Mutations in a nanobody against a Kribbella Amphi-Trp domain-containing protein

Target sequence: MDSWRDTASEEAQEALDDLFEAALELAEMQVAKQGGFNPFAVTVTAEGVASVEMTYEEPDISRIFDVLWDGLRAQRDEVAAVAVVADVRIDEDGWTDGIRVEAEHREGIALEIVAPYRRRRLRRSVELGEFGLSEGQRRVW

Starting nanobody: QVQLQESGGGLVQPGGSLRLSCAASGSDEIFFLMGWYRQPPGKQREWVATINSGGLEEYADSVKGRFAISRDNAKNTVYLQMNDLKPEDTAVYYCNARRLGQSSWGQGTQVTVSS

Backbone model:
């Protein structure tokens, strides 16, 4: 039950926190607008510059994840942290949808956050449940 | 410019309690992450606890079960309730707030746990 922050450098903590914030903000915006979203990737450089990468041309959802992760691996020498963000179904305390952020930092940290969500019935905003944090898979570093 | 002001530090006996507060001014925006770090005498600054805008609380192993973090978004304020204080908790405690690549730090408040 050790927190990843106990052993992570301050720079890694900052990069992953920036990454989570950027990922969640964009996902929330798309859920509010469209009720869901297609998977996308986020990167953060050592200087703290965040970028978003999307693919709109892959119709197979399983292929979309492969494309995103391959694209991130191609950038492994240029970025400090990466994430793939997905709209997933969950079954937690009355929540059925979640924003899943699978994140990795070049220092060897891999994390997953799931933010449960529900679109408001008026379709103007998004309600978030309590975020879950768990160990992620290393895919890039 | 965001400014953070800690308060609530002081001298306390082992087993005692303190409540730290940190108010943010200079911005009306909700910070994604707020938290506490501490610098013990002669050591590097270390993480203590954080709380994000989604309510995810994280604690260093050394304080888990004794410290509780909370935030009041309407006041842009983060709190640290410190119970069962020990001499090794002696440090300058710093408030931190983060929003999209920007990190703000307070000036620190001294906590001393001593007989």
């Amino acid at each position: 039950m050790d927190s990843w922050r106990d052993t992570a450098s301050e720079e890694a903590q900052e990069a992953l926190d920036d990454l989570f914030e950027a990922a969640l903000e964009l996902a929330e915006m798309q859920v509010a607008k469209q009720g869901g979203f297609n998977p996308f990737a986020v990167t953060v450089t050592a200087e703290g510059v965040a970028s978003v990468e999307m693919t709109y041309e892959e119709p197979d959802i399983s292929r979309i994840f492969d494309v995103l992760w391959d694209g991130l691996r191609a950038q492994r020498d240029e970025v400090a942290a990466v994430a793939v963000v997905a709209d997933v179904r969950i079954d937690e305390d009355g929540w059925t949808d979640g924003i899943r952020v699978e994140a990795e930092h070049r220092e060897g940290i891999a994390l997953e956050i799931v933010a449960p969500y529900r679109r408001r019935r008026l379709r103007r905003s998004v309600e978030l449940g309590e975020f879950g944090l768990s160990e992620g898979q290393r895919r890039v570093w | 410019q965001v400014q953070l002001q800690e308060s609530g530090g002081g001298l306390v006996q082992p087993g005692g309690s303190l409540r730290l507060s940190c108010a943010a001014s200079g911005s009306d925006e909700i910070f994604f992450l707020m938290g506490w770090y501490r610098q013990p005498p002669g050591k590097q600054r270390e993480w203590v606890a954080t709380i994000n805008s989604g309510g995810l609380e994280e604690y260093a192993d050394s304080v888990k079960g004794r410290f509780a973090i909370s935030r009041d978004n309407a006041k842009n304020t983060v709190y640290l309730q410190m119970n069962d204080l020990k001499p090794e908790d002696t440090a300058v405690y710093y408030c931190n707030a983060r929003r999209l690549g920007q990190s703000s730090w307070g000036q620190g408040t001294q906590v001393t746990v001593s007989s």

The site on the target, an Amphi-Trp domain-containing protein from Kribbella, has three parts. One is the N-terminal stretch from Met1 to Asp6. Another is a helical face where acidic Glu14, Asp17, Asp18, Glu21 and Glu25 lie beside nonpolar Phe20 and Leu24. The third is a hydrophobic patch of Ile113, Phe131 and Leu133.

Every structure and binding outcome described here is computed, not measured. Residues are numbered sequentially along each chain, without an antibody numbering scheme. Each variant is compared with the reference, the best design so far, which at first is the starting nanobody.

Mutating threonine 50 to tryptophan in CDR2 is predicted to be very unfavorable for binding. Thr50 hydrogen-bonds to the target's Arg5, and the variant has no reliable bound pose. The indole probably crowds a space suited to a small side chain.

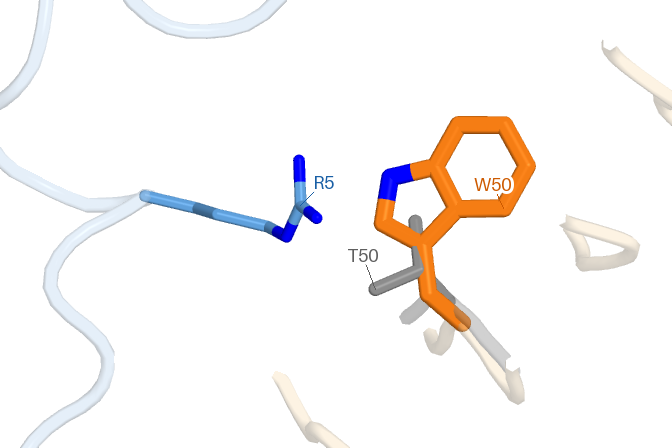
Threonine 50 to tryptophan near target Arg5, with the old side chain gray, the new one orange and target residues blue. Here and below, any dashes link polar atoms that lie close in one sampled model; some don't hold up in repeat predictions, and the text doesn't count them.

Modelling phenylalanine 32 to aspartate in CDR1 suggests much poorer binding. Phe32 rests against the target's Phe20, Glu21 and Leu24, whereas the variant cannot be placed with confidence. Aspartate likely gives up that nonpolar packing while bringing a negative charge to an acidic helix.

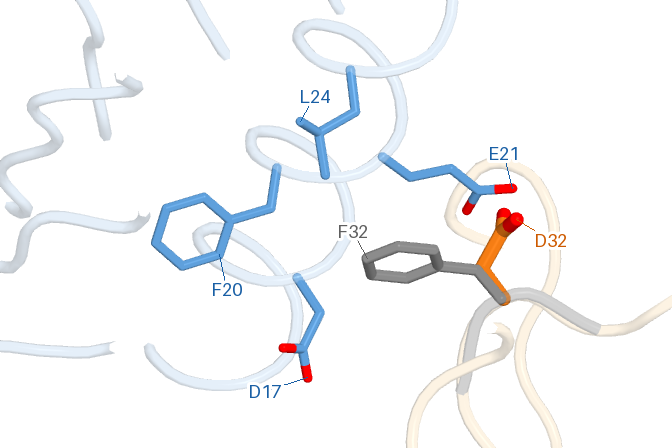
Phenylalanine 32 to aspartate, laid onto the reference pose, with target Asp17, Phe20, Glu21 and Leu24.

With phenylalanine 32 to tyrosine and arginine 98 to tyrosine together, the binder is predicted to grip the target far worse. Tyr32 keeps a ring but adds a hydroxyl. In CDR3, Tyr98 cannot make the salt bridges that Arg98 forms with the target's Glu14 and Asp18. No dependable pose emerges, and this variant cannot separate the two effects.

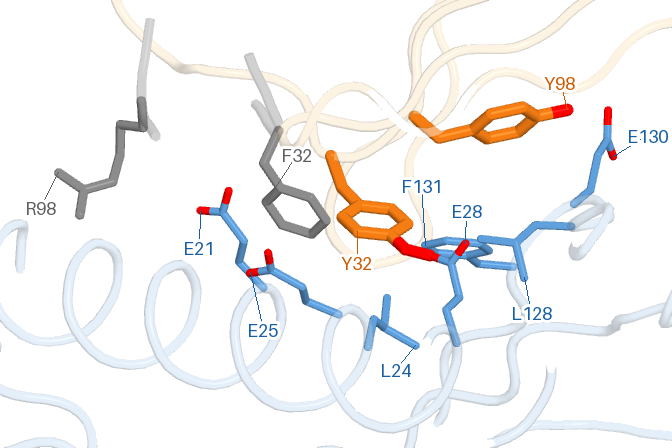
Phenylalanine 32 to tyrosine and arginine 98 to tyrosine, with target residues including Glu21, Leu24, Glu25 and Phe131.

Phenylalanine 32 to valine is classed by prediction as strongly affinity-reducing, and leaves the binding mode uncertain. Valine is nonpolar, so hydrophobicity alone seems insufficient. Its short branches probably cannot span the target's Phe20 and Leu24 as the ring does.

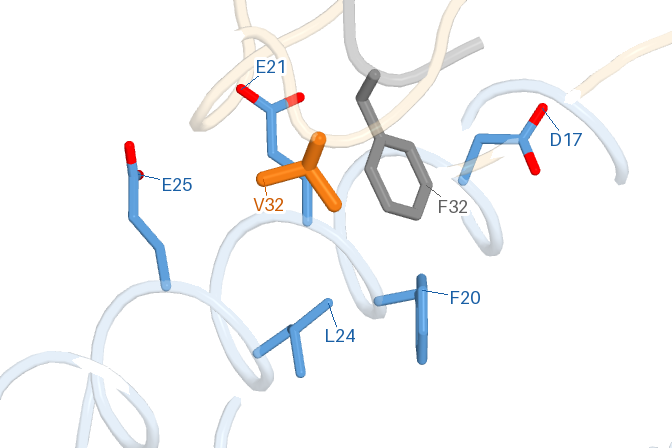
Phenylalanine 32 to valine, with target Phe20, Glu21 and Leu24.

When leucine 100 is mutated to glycine in CDR3, the binder's hold is expected to loosen greatly. Leu100 lies against the target's Glu21 and hydrogen-bonds to it through the backbone, but the variant finds no convincing pose. Glycine removes the side-chain contact and may leave the loop too mobile to keep the bond.

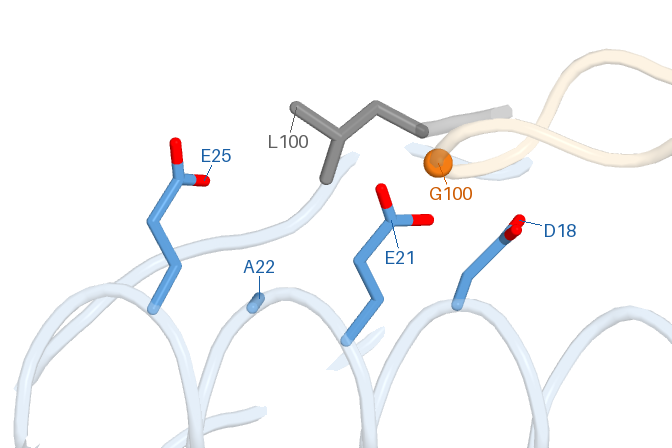
Leucine 100 to glycine, laid onto the reference pose, with target Asp18, Glu21, Ala22 and Glu25.

If leucine 100 is mutated to histidine, predicted binding is severely compromised, again without a trustworthy pose. Bulk alone therefore seems not to be enough. A rigid, polar and mostly uncharged ring may lie poorly along the target's Glu21 compared with an aliphatic chain.

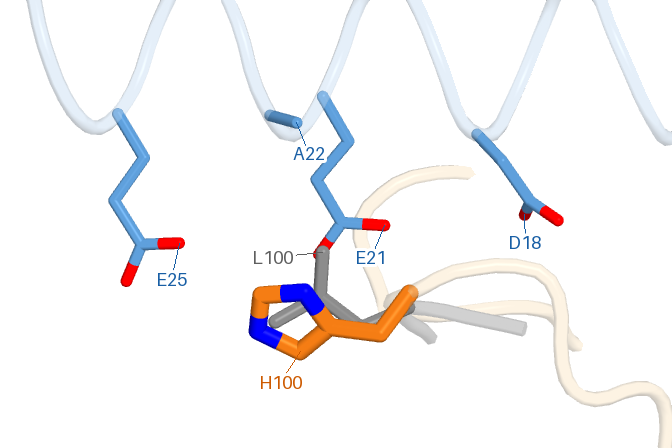
Leucine 100 to histidine, laid onto the reference pose, with target Asp18, Glu21, Ala22 and Glu25.

Phenylalanine 32 to serine is computed to be highly unfavorable for binding, and the complex is poorly defined. Small, polar serine would leave the target's Phe20 and Leu24 largely uncovered, which again points to a need for a broad nonpolar surface.

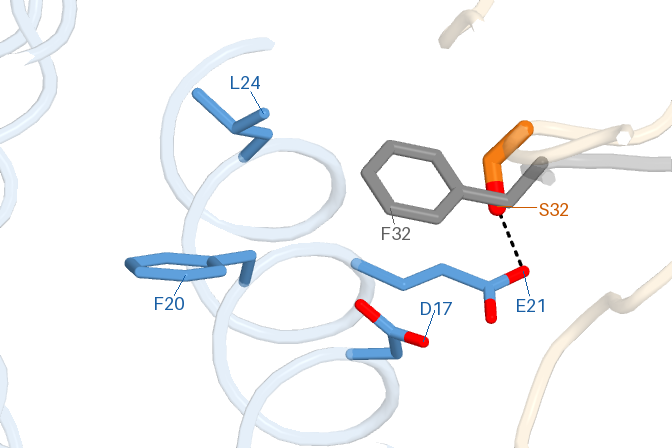
Phenylalanine 32 to serine, with target Asp17, Phe20, Glu21 and Leu24.

Modelling arginine 98 to tyrosine alone suggests far poorer binding, with no settled pose. The likely cause is loss of the salt bridges to the target's Glu14 and Asp18. This mutation is enough to account for the earlier double variant, so the effect of Tyr32 remains unknown.

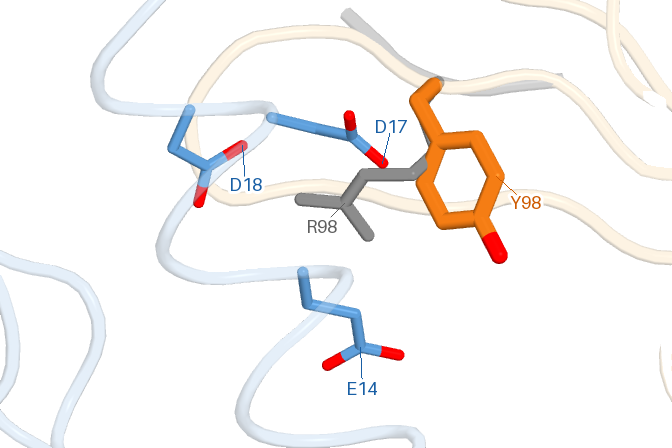
Arginine 98 to tyrosine, laid onto the reference pose, with target Glu14, Asp17 and Asp18.

With tyrosine 59 to phenylalanine and arginine 98 to aspartate, the modelled binder grips the target much worse and has no clear placement. Tyr59 in CDR2 only grazes the target's Ser3, while Asp98 would face Glu14 and Asp18 with a like charge. The charge reversal is the more plausible cause, although neither mutation is tested alone.

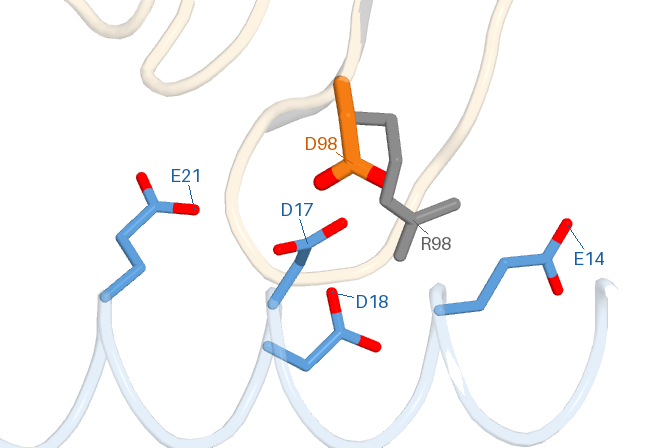
Arginine 98 to aspartate, laid onto the reference pose, with target Glu14, Asp17, Asp18 and Glu21.

Phenylalanine 32 to lysine is classed as sharply affinity-reducing in the prediction, which yields no credible pose. A positive charge might suit the nearby acids, but a thin chain apparently cannot replace the ring against the target's Phe20 and Leu24.

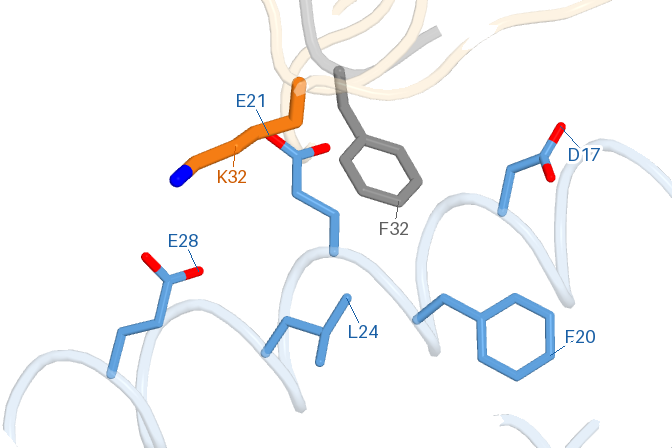
Phenylalanine 32 to lysine, with target Asp17, Phe20, Glu21, Leu24 and Glu28.

When leucine 56 is mutated to methionine in CDR2, the binder's hold is predicted to loosen. Leu56 sits against the target's Leu133, and Met56 reaches both Leu133 and Phe131. The contacts do not explain the decline, though ordering a more flexible side chain may carry a cost. The starting nanobody is still the reference.

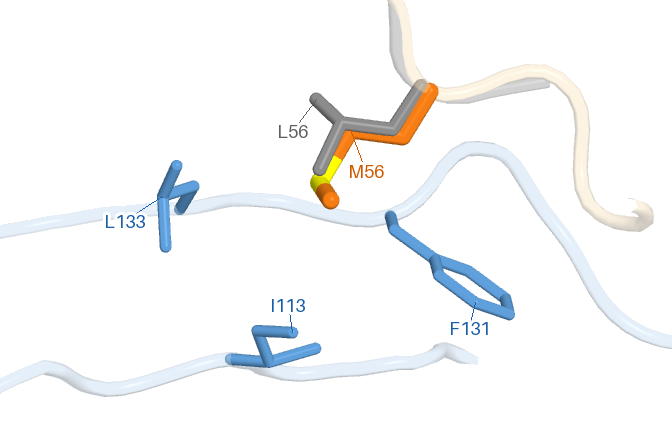
Leucine 56 to methionine, with target Ile113, Phe131 and Leu133.

If glutamate 57 is mutated to lysine and serine 103 to asparagine, predicted binding improves. Position 57 in CDR2 has no lasting target contact before or after. In CDR3, Ser103 has none either, while Asn103 just brushes the target's Glu14. The binder's Leu100 gains contact with Asp18, and Gly101 loses its backbone hydrogen bond to that residue. A more positive binder may suit this acidic target, but neither mutation can be credited separately. Both pass into the new reference.

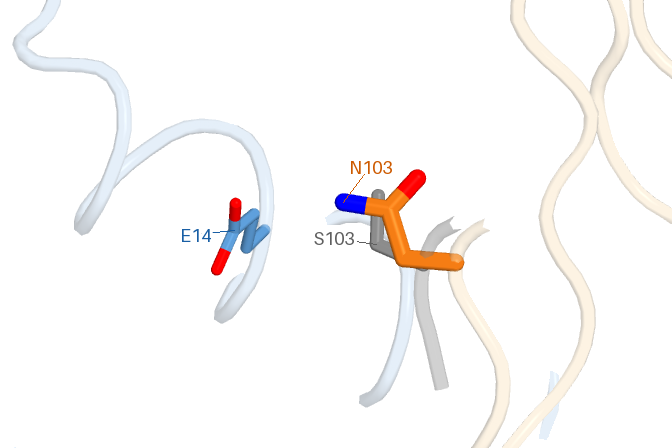
Serine 103 to asparagine, with target Glu14.

Leucine 33 to proline in CDR1 is predicted to be very unfavorable for binding. Leu33 touches the target's Arg5 and Asp17 only lightly in this reference, yet the variant has no reliable pose. Such slight contacts hardly explain the loss. Proline may instead distort the backbone next to Phe32.

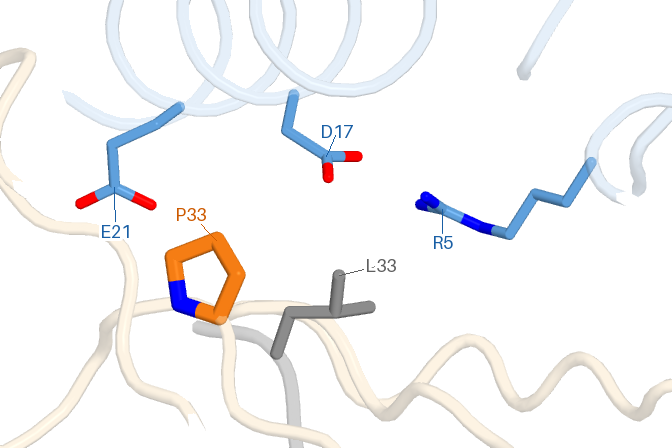
Leucine 33 to proline, with target Arg5, Asp17 and Glu21.

Modelling leucine 100 to lysine suggests much better binding. Leu100 lies against the target's Asp18, Glu21 and Ala22. Lys100 gives up that packing, keeps the backbone hydrogen bond to Glu21 and adds a salt bridge to Glu25. Elsewhere, the binder's Asp61 no longer sits close to the like-charged Asp6 in this model. Lysine's reach and charge probably earn back the lost packing, as glycine and histidine cannot. Lys100 joins the reference.

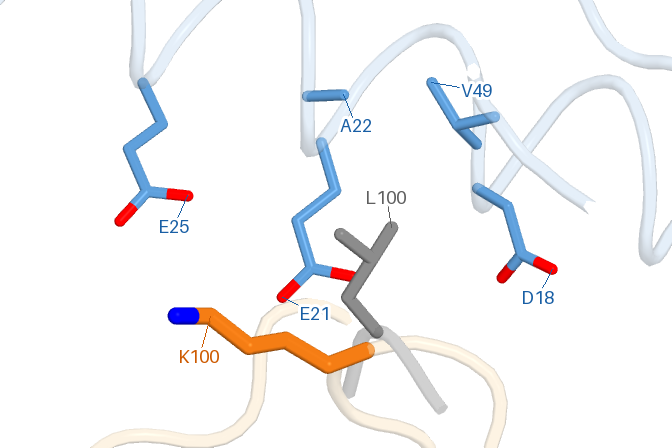
Leucine 100 to lysine, with target Asp18, Glu21, Ala22 and Glu25.

With asparagine 52 to leucine in CDR2, the binder is predicted to grip the target better. Both side chains rest on the target's Phe131, but leucine presumably suits the ring better than a polar amide does. Nearby, the binder's Thr50 trades its hydrogen bond to Arg5 for packing, and Glu58 gains packing against Ser3. Leu52 is carried forward.

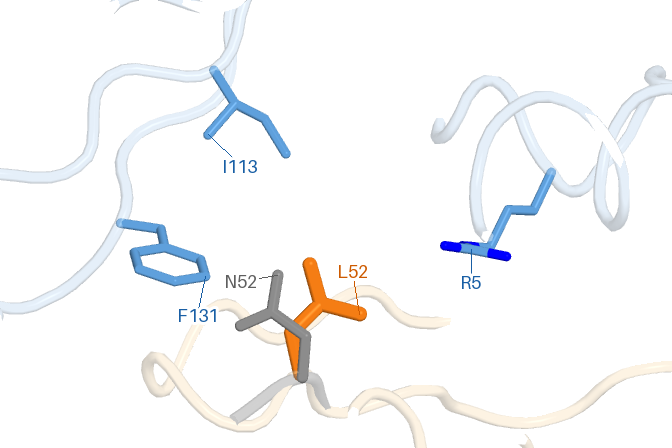
Asparagine 52 to leucine, with target Arg5, Ile113 and Phe131.

Arginine 98 to serine is classed by computation as strongly affinity-reducing, with no dependable pose. Serine is too short to pack against the target's Glu14 as arginine does, and has no charge to pair with Glu14 or Asp18. The gains elsewhere apparently cannot compensate, and Arg98 stays.

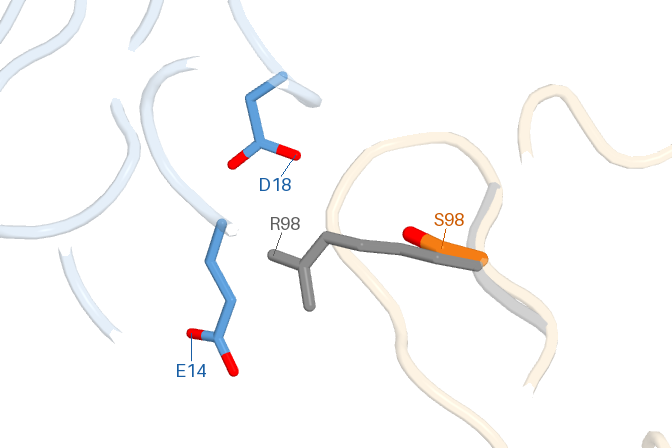
Arginine 98 to serine, with target Glu14 and Asp18.

The best design overall carries asparagine 52 to leucine, glutamate 57 to lysine, leucine 100 to lysine and serine 103 to asparagine. It is predicted to bind far better than the starting nanobody, with a confidently modelled interface.

Final nanobody: QVQLQESGGGLVQPGGSLRLSCAASGSDEIFFLMGWYRQPPGKQREWVATILSGGLKEYADSVKGRFAISRDNAKNTVYLQMNDLKPEDTAVYYCNARRKGQNSWGQGTQVTVSS

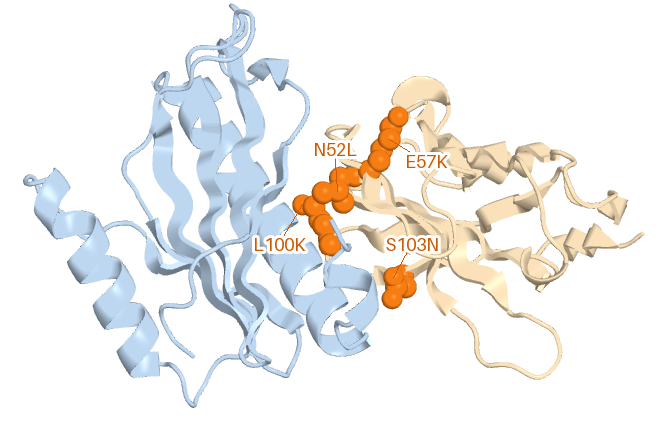
The final complex, with the target pale blue, the binder pale orange and side chains that differ from the start as orange spheres.

On the target's helix, the predictions favor positive side chains facing the acids and an aromatic ring on the nonpolar spot. The binder's Arg98 pairs with Glu14 and Asp18, Lys100 reaches Glu25, and Phe32 covers Phe20 and Leu24. Asn103 hydrogen-bonds to Glu14 in the final model, but is supported only together with Lys57. On the hydrophobic patch, the predictions favor leucines, with Leu52 against Phe131 and Leu56 against Ile113 and Leu133, while the binder's Gly54 makes a backbone hydrogen bond with Phe131.

At the target's N-terminus, the binder's small Thr50 fits against Arg5, supported by Trp47, Glu58 and Lys64, which are untested. The binder's Asp61, also untested, hydrogen-bonds to Asp6 through the backbone but lies near the like charges of Asp2 and Asp6 in the final model. The predictions argue against small or charged residues at binder position 32, proline at 33, tryptophan at 50, methionine at 56, loss of the positive charge at 98, and glycine or histidine at 100.